# A nanobody against GldH, one mutation at a time

The surface we are looking at is a run of strand and loop, mostly near the start of the target's chain. It mixes hydrophobic side chains with acidic ones, and a nanobody covers it with its three CDR loops and part of its framework. The target is the gliding motility-associated lipoprotein GldH from Morganellaceae, possibly just one domain of it.

Here is the target: MNNERIAFIHPYNPDSDEQPLLVFECEELPFIVDFHFKVFMINLKHDEPYYIQSQLFRVTDSNQTEVCDKKGFWMKTEDTQGKPDDIAASIRLSFLKSMFSYEGTYFVRTGILVNNEEIDGNEAYFKVSLVNE

And here is the starting nanobody, our binder: QVKLQESGGGLVQPGGSLRLSCASSVPDFSKYNFGWYRQAPGKQRELVAGITNGGSALYADSVKGRFTISRDDAKNTVFLQMNSLTTEDTAVYYCNAVRLEGDRFHHYWGQGTQVTVSS

Computed backbone of the complex, before any changes:
Amino acid sequence: MNNERIAFIHPYNPDSDEQPLLVFECEELPFIVDFHFKVFMINLKHDEPYYIQSQLFRVTDSNQTEVCDKKGFWMKTEDTQGKPDDIAASIRLSFLKSMFSYEGTYFVRTGILVNNEEIDGNEAYFKVSLVNE
Amino acid sequence: QVKLQESGGGLVQPGGSLRLSCASSVPDFSKYNFGWYRQAPGKQRELVAGITNGGSALYADSVKGRFTISRDDAKNTVFLQMNSLTTEDTAVYYCNAVRLEGDRFHHYWGQGTQVTVSS
Repeated sequence: MNNERIAFIHPYNPDSDEQPLLVFECEELPFIVDFHFKVFMINLKHDEPYYIQSQLFRVTDSNQTEVCDKKGFWMKTEDTQGKPDDIAASIRLSFLKSMFSYEGTYFVRTGILVNNEEIDGNEAYFKVSLVNE
Repeated sequence: QVKLQESGGGLVQPGGSLRLSCASSVPDFSKYNFGWYRQAPGKQRELVAGITNGGSALYADSVKGRFTISRDDAKNTVFLQMNSLTTEDTAVYYCNAVRLEGDRFHHYWGQGTQVTVSS
């Protein structure tokens, strides 16, 4: 039984206080930036190898479109609190050179994999809005 | 306050090369993402190449393998090396700087430099 959970995910600005962002305003489309987000996890096991993979999507009328290629990496956590099955962790991830070409609704999805099987996943939705002043 | 100044445009024969420069006075140059855009007469402005503050570059399909974007953070300058030029590359080329401040991407534009490819 797997109790590991992605508790939540949110985009953030790496040059500020890292609070969650819901709507990114922009003055022009398209543009290229590095997109940053944090992933918060609970109930991780001491020394368990997890494969973490994420992907960024744009929501379309009846489907979703990949914004960039899926990305993944291996991680382990170490118990420092005497609770080897109850580790909380947060990680900072980014998609380099993300091209935003449309205003609309987007989401980033992250999954936790053990033995090549996704044991939990979660998403964070956000907006890109073209604004004029 | 923020000033972007393009240079290096001009007239060149097909197959030739040009190198565009964008001198910038943005504060904290290393925090900005930069792009080269172009606009031909009667056409919409299009992104040609971009380089993020992390140094990753992306190119439009029409220029891949021919154009190279780069940045020199010590000189506050962005470059576009354009090789194997064709008449379809004729346009005004604009430098653009973008930075996320809070929850808003602020964009700054140069005045543009004309590139004309003709025989």

We number each chain sequentially, without an antibody numbering scheme. Every structure and every verdict on binding comes from computation, not measurement.

In the starting model, the binder's CDR3 runs along target residues Phe24 to Glu28, sharing backbone hydrogen bonds with them. CDR2 covers the target's Ile32 to Asp34 and Lys97, CDR1 reaches Asp15 and Val33, and the framework meets Glu28, Pro30 and Met99. Each mutant is made from, and compared with, the best design so far, which we call the working design.

## 1. His107Phe

We begin in CDR3 with His107Phe, and its predicted effect on binding is unfavorable. The binder's histidine rests against the target's Glu27, Glu28 and Phe31, and its backbone hydrogen-bonds to Glu27. Phenylalanine keeps all of that. Elsewhere, the binder's Leu47 picks up target Ile32, and its Trp109 gains a hydrogen bond to Glu28. So the contacts do not explain the loss. We keep histidine.

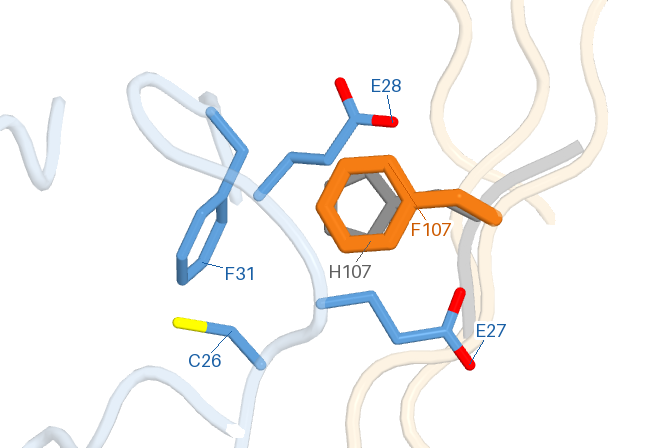
His107Phe, with the old side chain in gray, the new one in orange, and target residues Cys26, Glu27, Glu28 and Phe31 in blue. In every panel, a dashed line is a polar contact in that particular model; the discussion ignores those that don't recur across predictions.

## 2. Phe105Asn

Phe105Asn, applied to this nanobody, yields a far looser binder in the prediction. The CDR3 phenylalanine lies among the target's Phe24, Cys26, Phe31 and Val33, while its backbone pairs with that of Glu25. With asparagine, the model cannot place the binder reliably, so we have no new contacts to read. A small polar amide is presumably a poor substitute for a ring on such a hydrophobic patch.

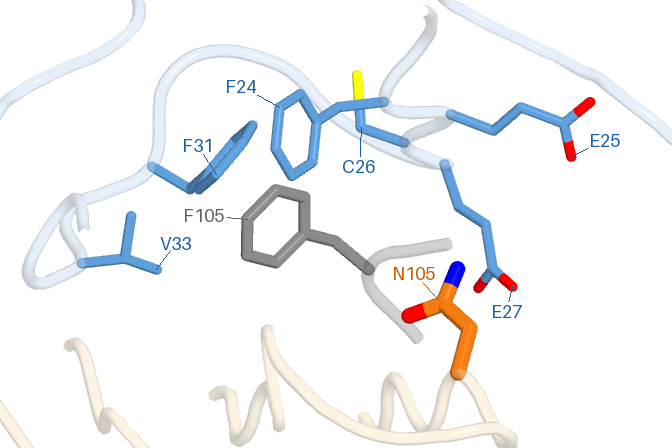
Phe105Asn, laid onto the earlier design's pose, with target residues Phe24 to Glu27, Phe31 and Val33.

## 3. Arg104Asn

Consider its neighbor, with Arg104Asn. Predicted affinity falls far below that of the working design. The binder's arginine lies against target Glu25 and forms a salt bridge with Glu133, putting positive charge in an acidic area. The asparagine mutant has no dependable docking arrangement. A short, neutral side chain probably supplies neither the reach nor the charge that suits this spot.

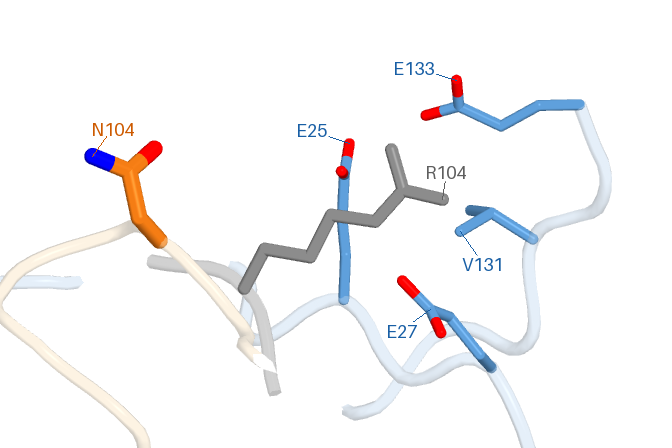
Arg104Asn, laid onto the earlier design's pose, with target residues Glu25, Glu27, Val131 and Glu133.

## 4. Arg104Tyr

The Arg104Tyr mutant is predicted to bind much less tightly than the working design. Tyrosine is large, but it cannot reproduce the arginine's salt bridge to target Glu133, and again the binder's placement is uncertain. Size alone does not seem to replace a flexible, positive side chain. Arginine stays.

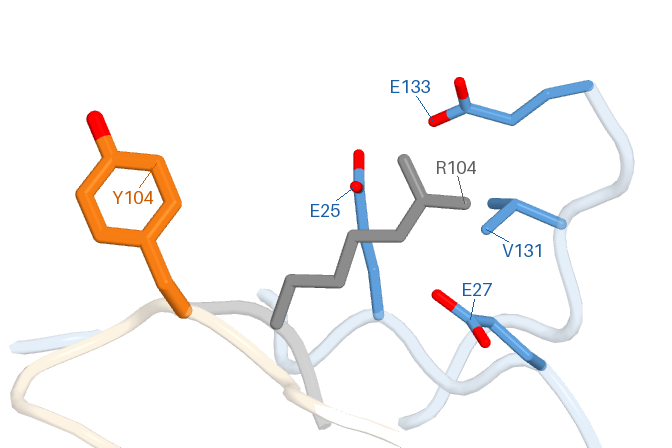
Arg104Tyr, laid onto the earlier design's pose, with target residues Glu25, Glu27, Val131 and Glu133.

## 5. Leu100Val

For Leu100Val, the computed effect is strongly unfavorable. This CDR3 leucine touches the target's Asn13 and Phe24, and its backbone hydrogen-bonds to Asn13. Valine leaves us without a trustworthy model of the complex. It is still hydrophobic, but it is shorter and branches right beside the backbone, so it may fit that surface poorly.

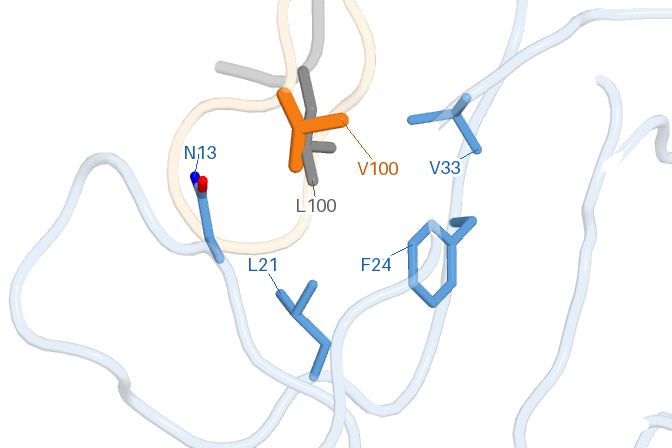
Leu100Val, with target residues Asn13, Leu21, Phe24 and Val33.

## 6. Phe105Ile

Putting Phe105Ile into the nanobody gives a much weaker predicted binder. The ring's contacts with target Phe24, Cys26, Phe31 and Val33 give way to a complex the model cannot settle. Since isoleucine is also nonpolar, we can infer that hydrophobicity is not enough here. The patch may need the breadth of a flat ring.

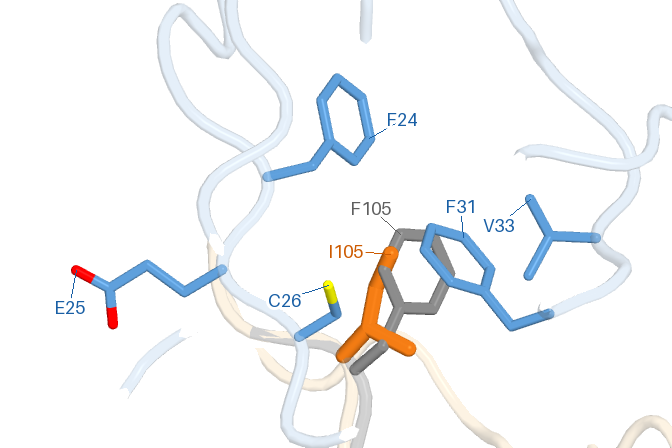
Phe105Ile, with target residues Phe24, Glu25, Cys26, Phe31 and Val33.

## 7. Leu100Ile

Now take Leu100Ile. Modelled affinity is lowered, though less severely than with valine. Isoleucine matches leucine in size, yet this mutant too lacks a reliable position on the target, so we cannot tell what becomes of the contacts with Asn13 and Phe24. Both replacements branch at the beta carbon, which suggests that leucine's shape matters. Our working design is still the starting one.

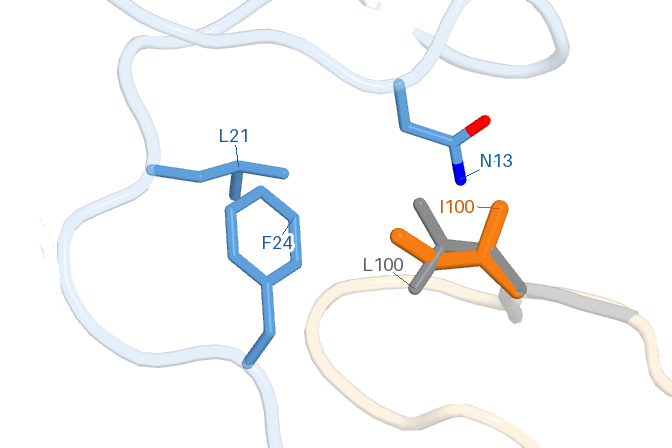
Leu100Ile, with target residues Asn13, Leu21 and Phe24.

## 8. Asp103Asn

The Asp103Asn mutant is expected to hold the target more tightly than the working design. This CDR3 aspartate pairs its backbone with target Glu25, but that also brings their negative charges close together. Asparagine keeps the backbone pairing, removes the like charge and adds a hydrogen bond to the backbone of target Val23. The binder's Trp109 also gains a hydrogen bond to Glu28.

The likely lesson is that an amide of nearly the same shape relieves repulsion while offering a hydrogen-bond donor. We carry Asn103 forward.

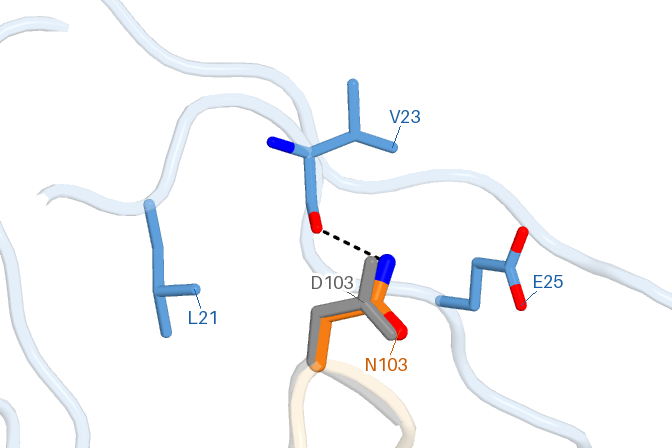
Asp103Asn, with target residues Leu21, Val23 and Glu25.

## 9. Ser56His

Over in CDR2, Ser56His has a neutral predicted effect. The binder's serine touches target Lys97, and histidine touches both Lys97 and Leu96. There seems to be room for a larger side chain, but the added contact brings no clear benefit. We stay with serine.

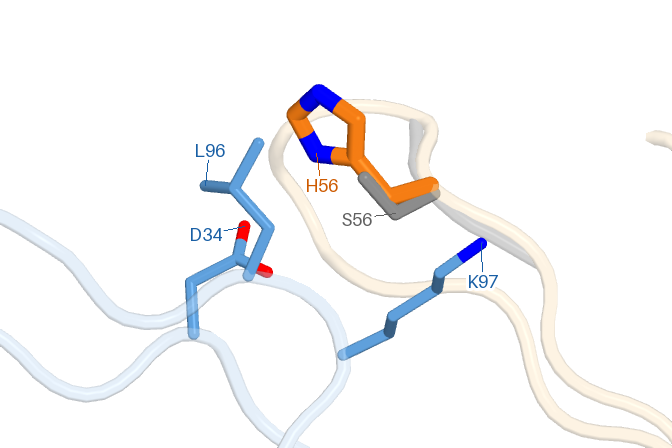
Ser56His, with target residues Asp34, Leu96 and Lys97.

## 10. Phe105Arg

Phe105Arg produces a far looser binder in the calculation. Where phenylalanine covers target Phe24, Cys26, Phe31 and Val33, arginine gives no convincing bound arrangement. There are glutamates nearby, but this side chain faces nonpolar groups, and burying a charge among them is probably costly.

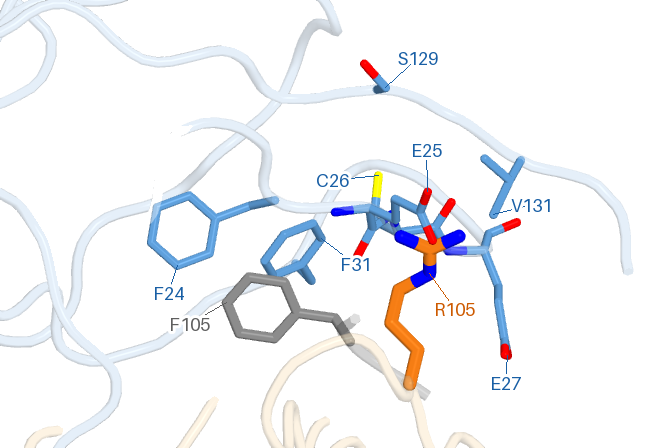
Phe105Arg, laid onto the earlier design's pose, with target residues Phe24 to Glu27, Phe31, Ser129 and Val131.

## 11. His107Asn

Consider His107Asn. Relative to the working design, predicted affinity is reduced. Asparagine keeps the backbone hydrogen bond to target Glu27 and still touches Glu28, but it loses the histidine's packing against Glu27 and Phe31. The binder's Phe105 gains a backbone hydrogen bond with Glu27, which does not make up the difference. The smaller side chain may cover too little, although our first mutant shows that coverage cannot be the whole story.

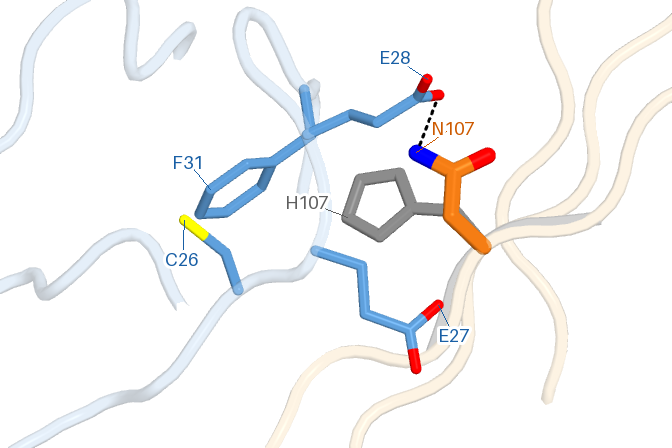
His107Asn, with target residues Cys26, Glu27, Glu28 and Phe31.

## 12. Asn33Phe

The Asn33Phe mutant, in CDR1, is predicted to bind less well than the working design. The binder's asparagine touches target Val33, and phenylalanine extends that contact to Asp34. But look at CDR2. The binder's Thr52 loses its contact with Val33 and its hydrogen bond to Asp34, and the backbone of Gly54 also lets go of Asp34. The ring appears to crowd out useful polar interactions, so we keep asparagine.

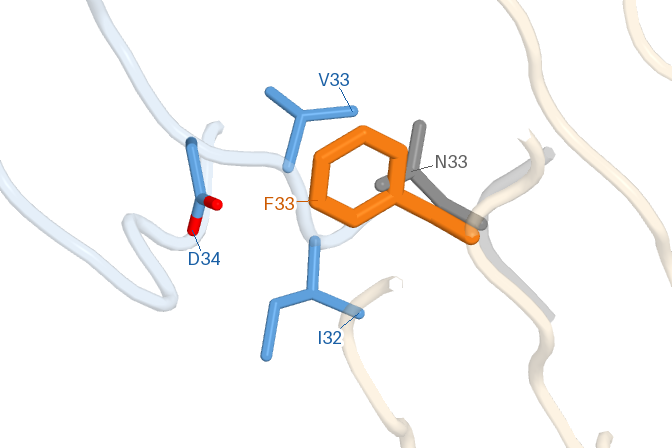
Asn33Phe, with target residues Ile32, Val33 and Asp34.

## 13. Phe105Tyr

With Phe105Tyr, the predicted effect is favorable. Tyrosine keeps the ring's contacts with target Phe24, Cys26, Phe31 and Val33, along with the backbone pairing to Glu25. Nearby, the binder's His107 gains a hydrogen bond to the backbone of Glu27.

Set beside asparagine, isoleucine and arginine, this suggests that the patch wants an aromatic ring. The new hydroxyl has no evident partner on the target, so the contacts do not fully explain tyrosine's advantage. Tyr105 joins Asn103 in the working design.

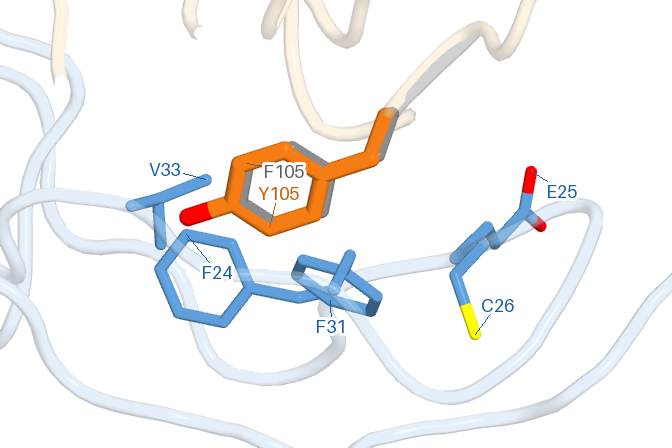
Phe105Tyr, with target residues Phe24, Glu25, Cys26, Phe31 and Val33.

## 14. Val98Pro

Val98Pro, at the base of CDR3, yields a much looser modelled binder. Valine and proline both touch target Phe31, so the visible changes lie elsewhere. The binder's Arg104 loses its salt bridge to Glu133, and Trp109 loses its hydrogen bond to Glu28. Proline restricts the backbone and has no amide hydrogen to donate, so it plausibly disturbs how the whole loop sits. Valine stays.

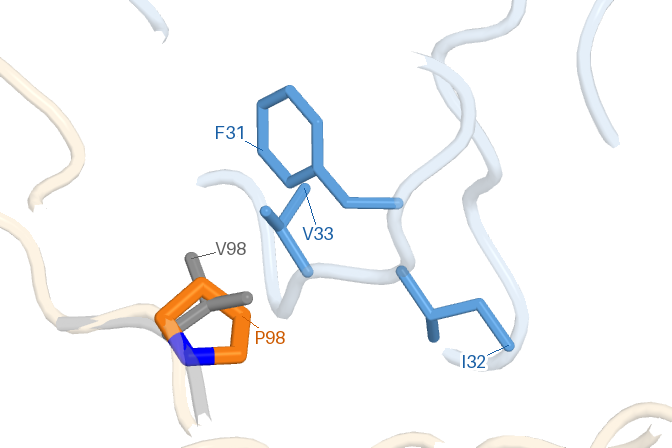
Val98Pro, with target residues Phe31, Ile32 and Val33.

## 15. Arg104Ala

Next, take Arg104Ala. Computed affinity is lowered. In the current working design, the binder's arginine forms salt bridges with target Glu25 and Glu133, whereas alanine only grazes Glu25. The hydrogen bonds from binder His107 to the Glu27 backbone and from Trp109 to Glu28 also disappear.

The drop is milder than with asparagine or tyrosine, though those were tried on an earlier design. Every one of these replacements removes the positive charge, which is the likeliest common cause. We keep arginine.

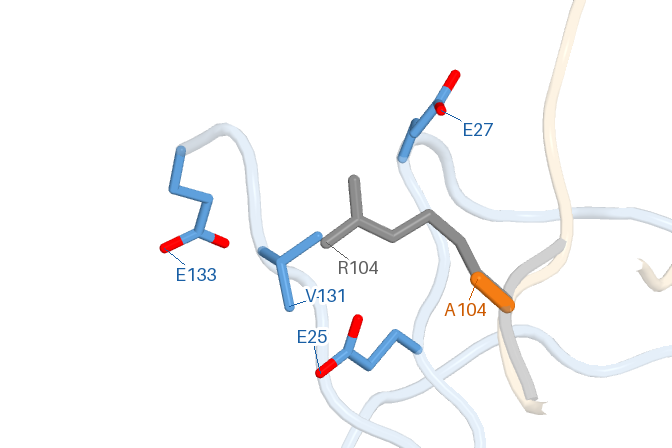
Arg104Ala, with target residues Glu25, Glu27, Val131 and Glu133.

## 16. Gly54Ser

The Gly54Ser mutant is expected to bind more tightly than the working design. This CDR2 glycine hydrogen-bonds to target Asp34 through its backbone. Serine keeps that bond and adds one from its hydroxyl, a natural partner for a carboxylate.

Other contacts shift too. The binder's Lys31 regains its salt bridge with Asp15, while Leu47 and Leu58 again touch Pro30 and Met99, respectively. Meanwhile, binder Val98 leaves Phe31, His107 loses its bond to the Glu27 backbone, and Trp109 loses its bond to Glu28. The added grip on Asp34 is the most direct explanation for the gain. We carry Ser54 forward.

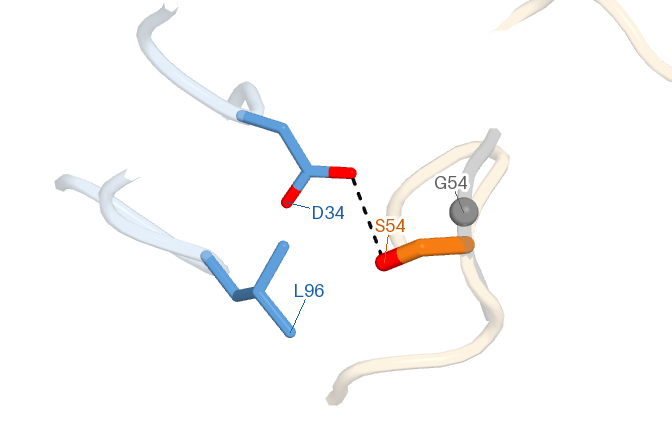
Gly54Ser, with target residues Asp34 and Leu96.

## 17. His107Phe

We return to His107Phe, now on a design carrying Ser54, Asn103 and Tyr105, and the predicted effect is neutral. Phenylalanine preserves the contacts with target Glu27, Glu28 and Phe31 and the backbone hydrogen bond to Glu27, and it also reaches Cys26. The same mutation is unfavorable on the starting design, so its effect seems to depend on the surrounding sequence. With nothing gained, histidine stays.

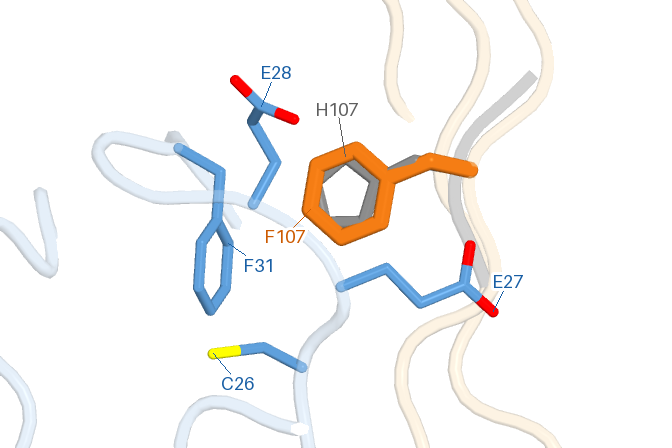
His107Phe, with target residues Cys26, Glu27, Glu28 and Phe31.

## 18. Ser56Ala

Ser56Ala yields a binder predicted to be about equivalent to the working design. Alanine keeps the serine's contact with target Lys97 and also touches Leu96. Together with histidine, this suggests a tolerant position that does not need its hydroxyl. We leave the serine in place.

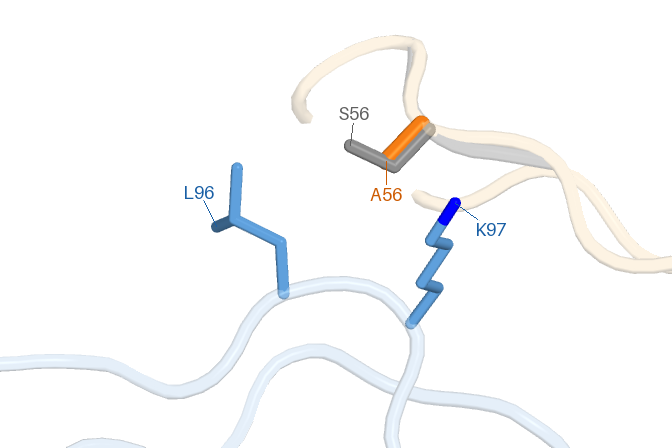
Ser56Ala, with target residues Leu96 and Lys97.

## What this target asks of a binder

The best design is mutant 16, which carries Gly54Ser + Asp103Asn + Phe105Tyr. It is predicted to bind far better than the starting nanobody, and its interface is modelled with confidence.

Here is its sequence: QVKLQESGGGLVQPGGSLRLSCASSVPDFSKYNFGWYRQAPGKQRELVAGITNSGSALYADSVKGRFTISRDDAKNTVFLQMNSLTTEDTAVYYCNAVRLEGNRYHHYWGQGTQVTVSS

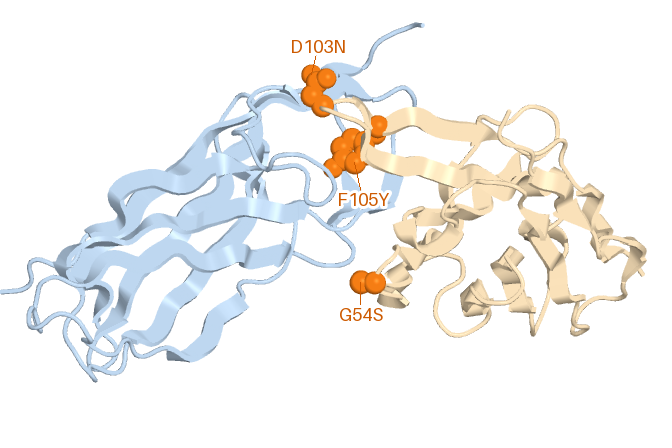
The whole final complex, with the target in pale blue, the binder in pale orange and the side chains that differ from the start as orange spheres.

The predictions favor a CDR3 that pairs its backbone with the target's Glu25 and Glu27 and matches each side chain to the surface it faces. Binder position 105 wants an aromatic ring, preferably tyrosine, on the patch of Phe24, Cys26, Phe31 and Val33. Position 104 wants arginine's positive charge near Glu25 and Glu133, while position 103 does better with a neutral amide than with an acid. Leucine suits position 100, against Asn13 and Phe24, and histidine at 107 is never bettered.

In CDR2, the models favor small hydroxyl side chains that hydrogen-bond to target Asp34, as Ser54 does alongside the untested Thr52. Position 56 is permissive. Binder Lys31 and Arg45 form salt bridges with target Asp15 and Glu28, but these mutants do not test their importance.

As for what to avoid, the predictions argue against negative charge at binder position 103, loss of the charge at 104, a nonaromatic residue at 105 and a smaller amide at 107. They also disfavor beta-branching at 100, proline at 98, and a bulky ring at 33 that may pull CDR2 off the target's Asp34.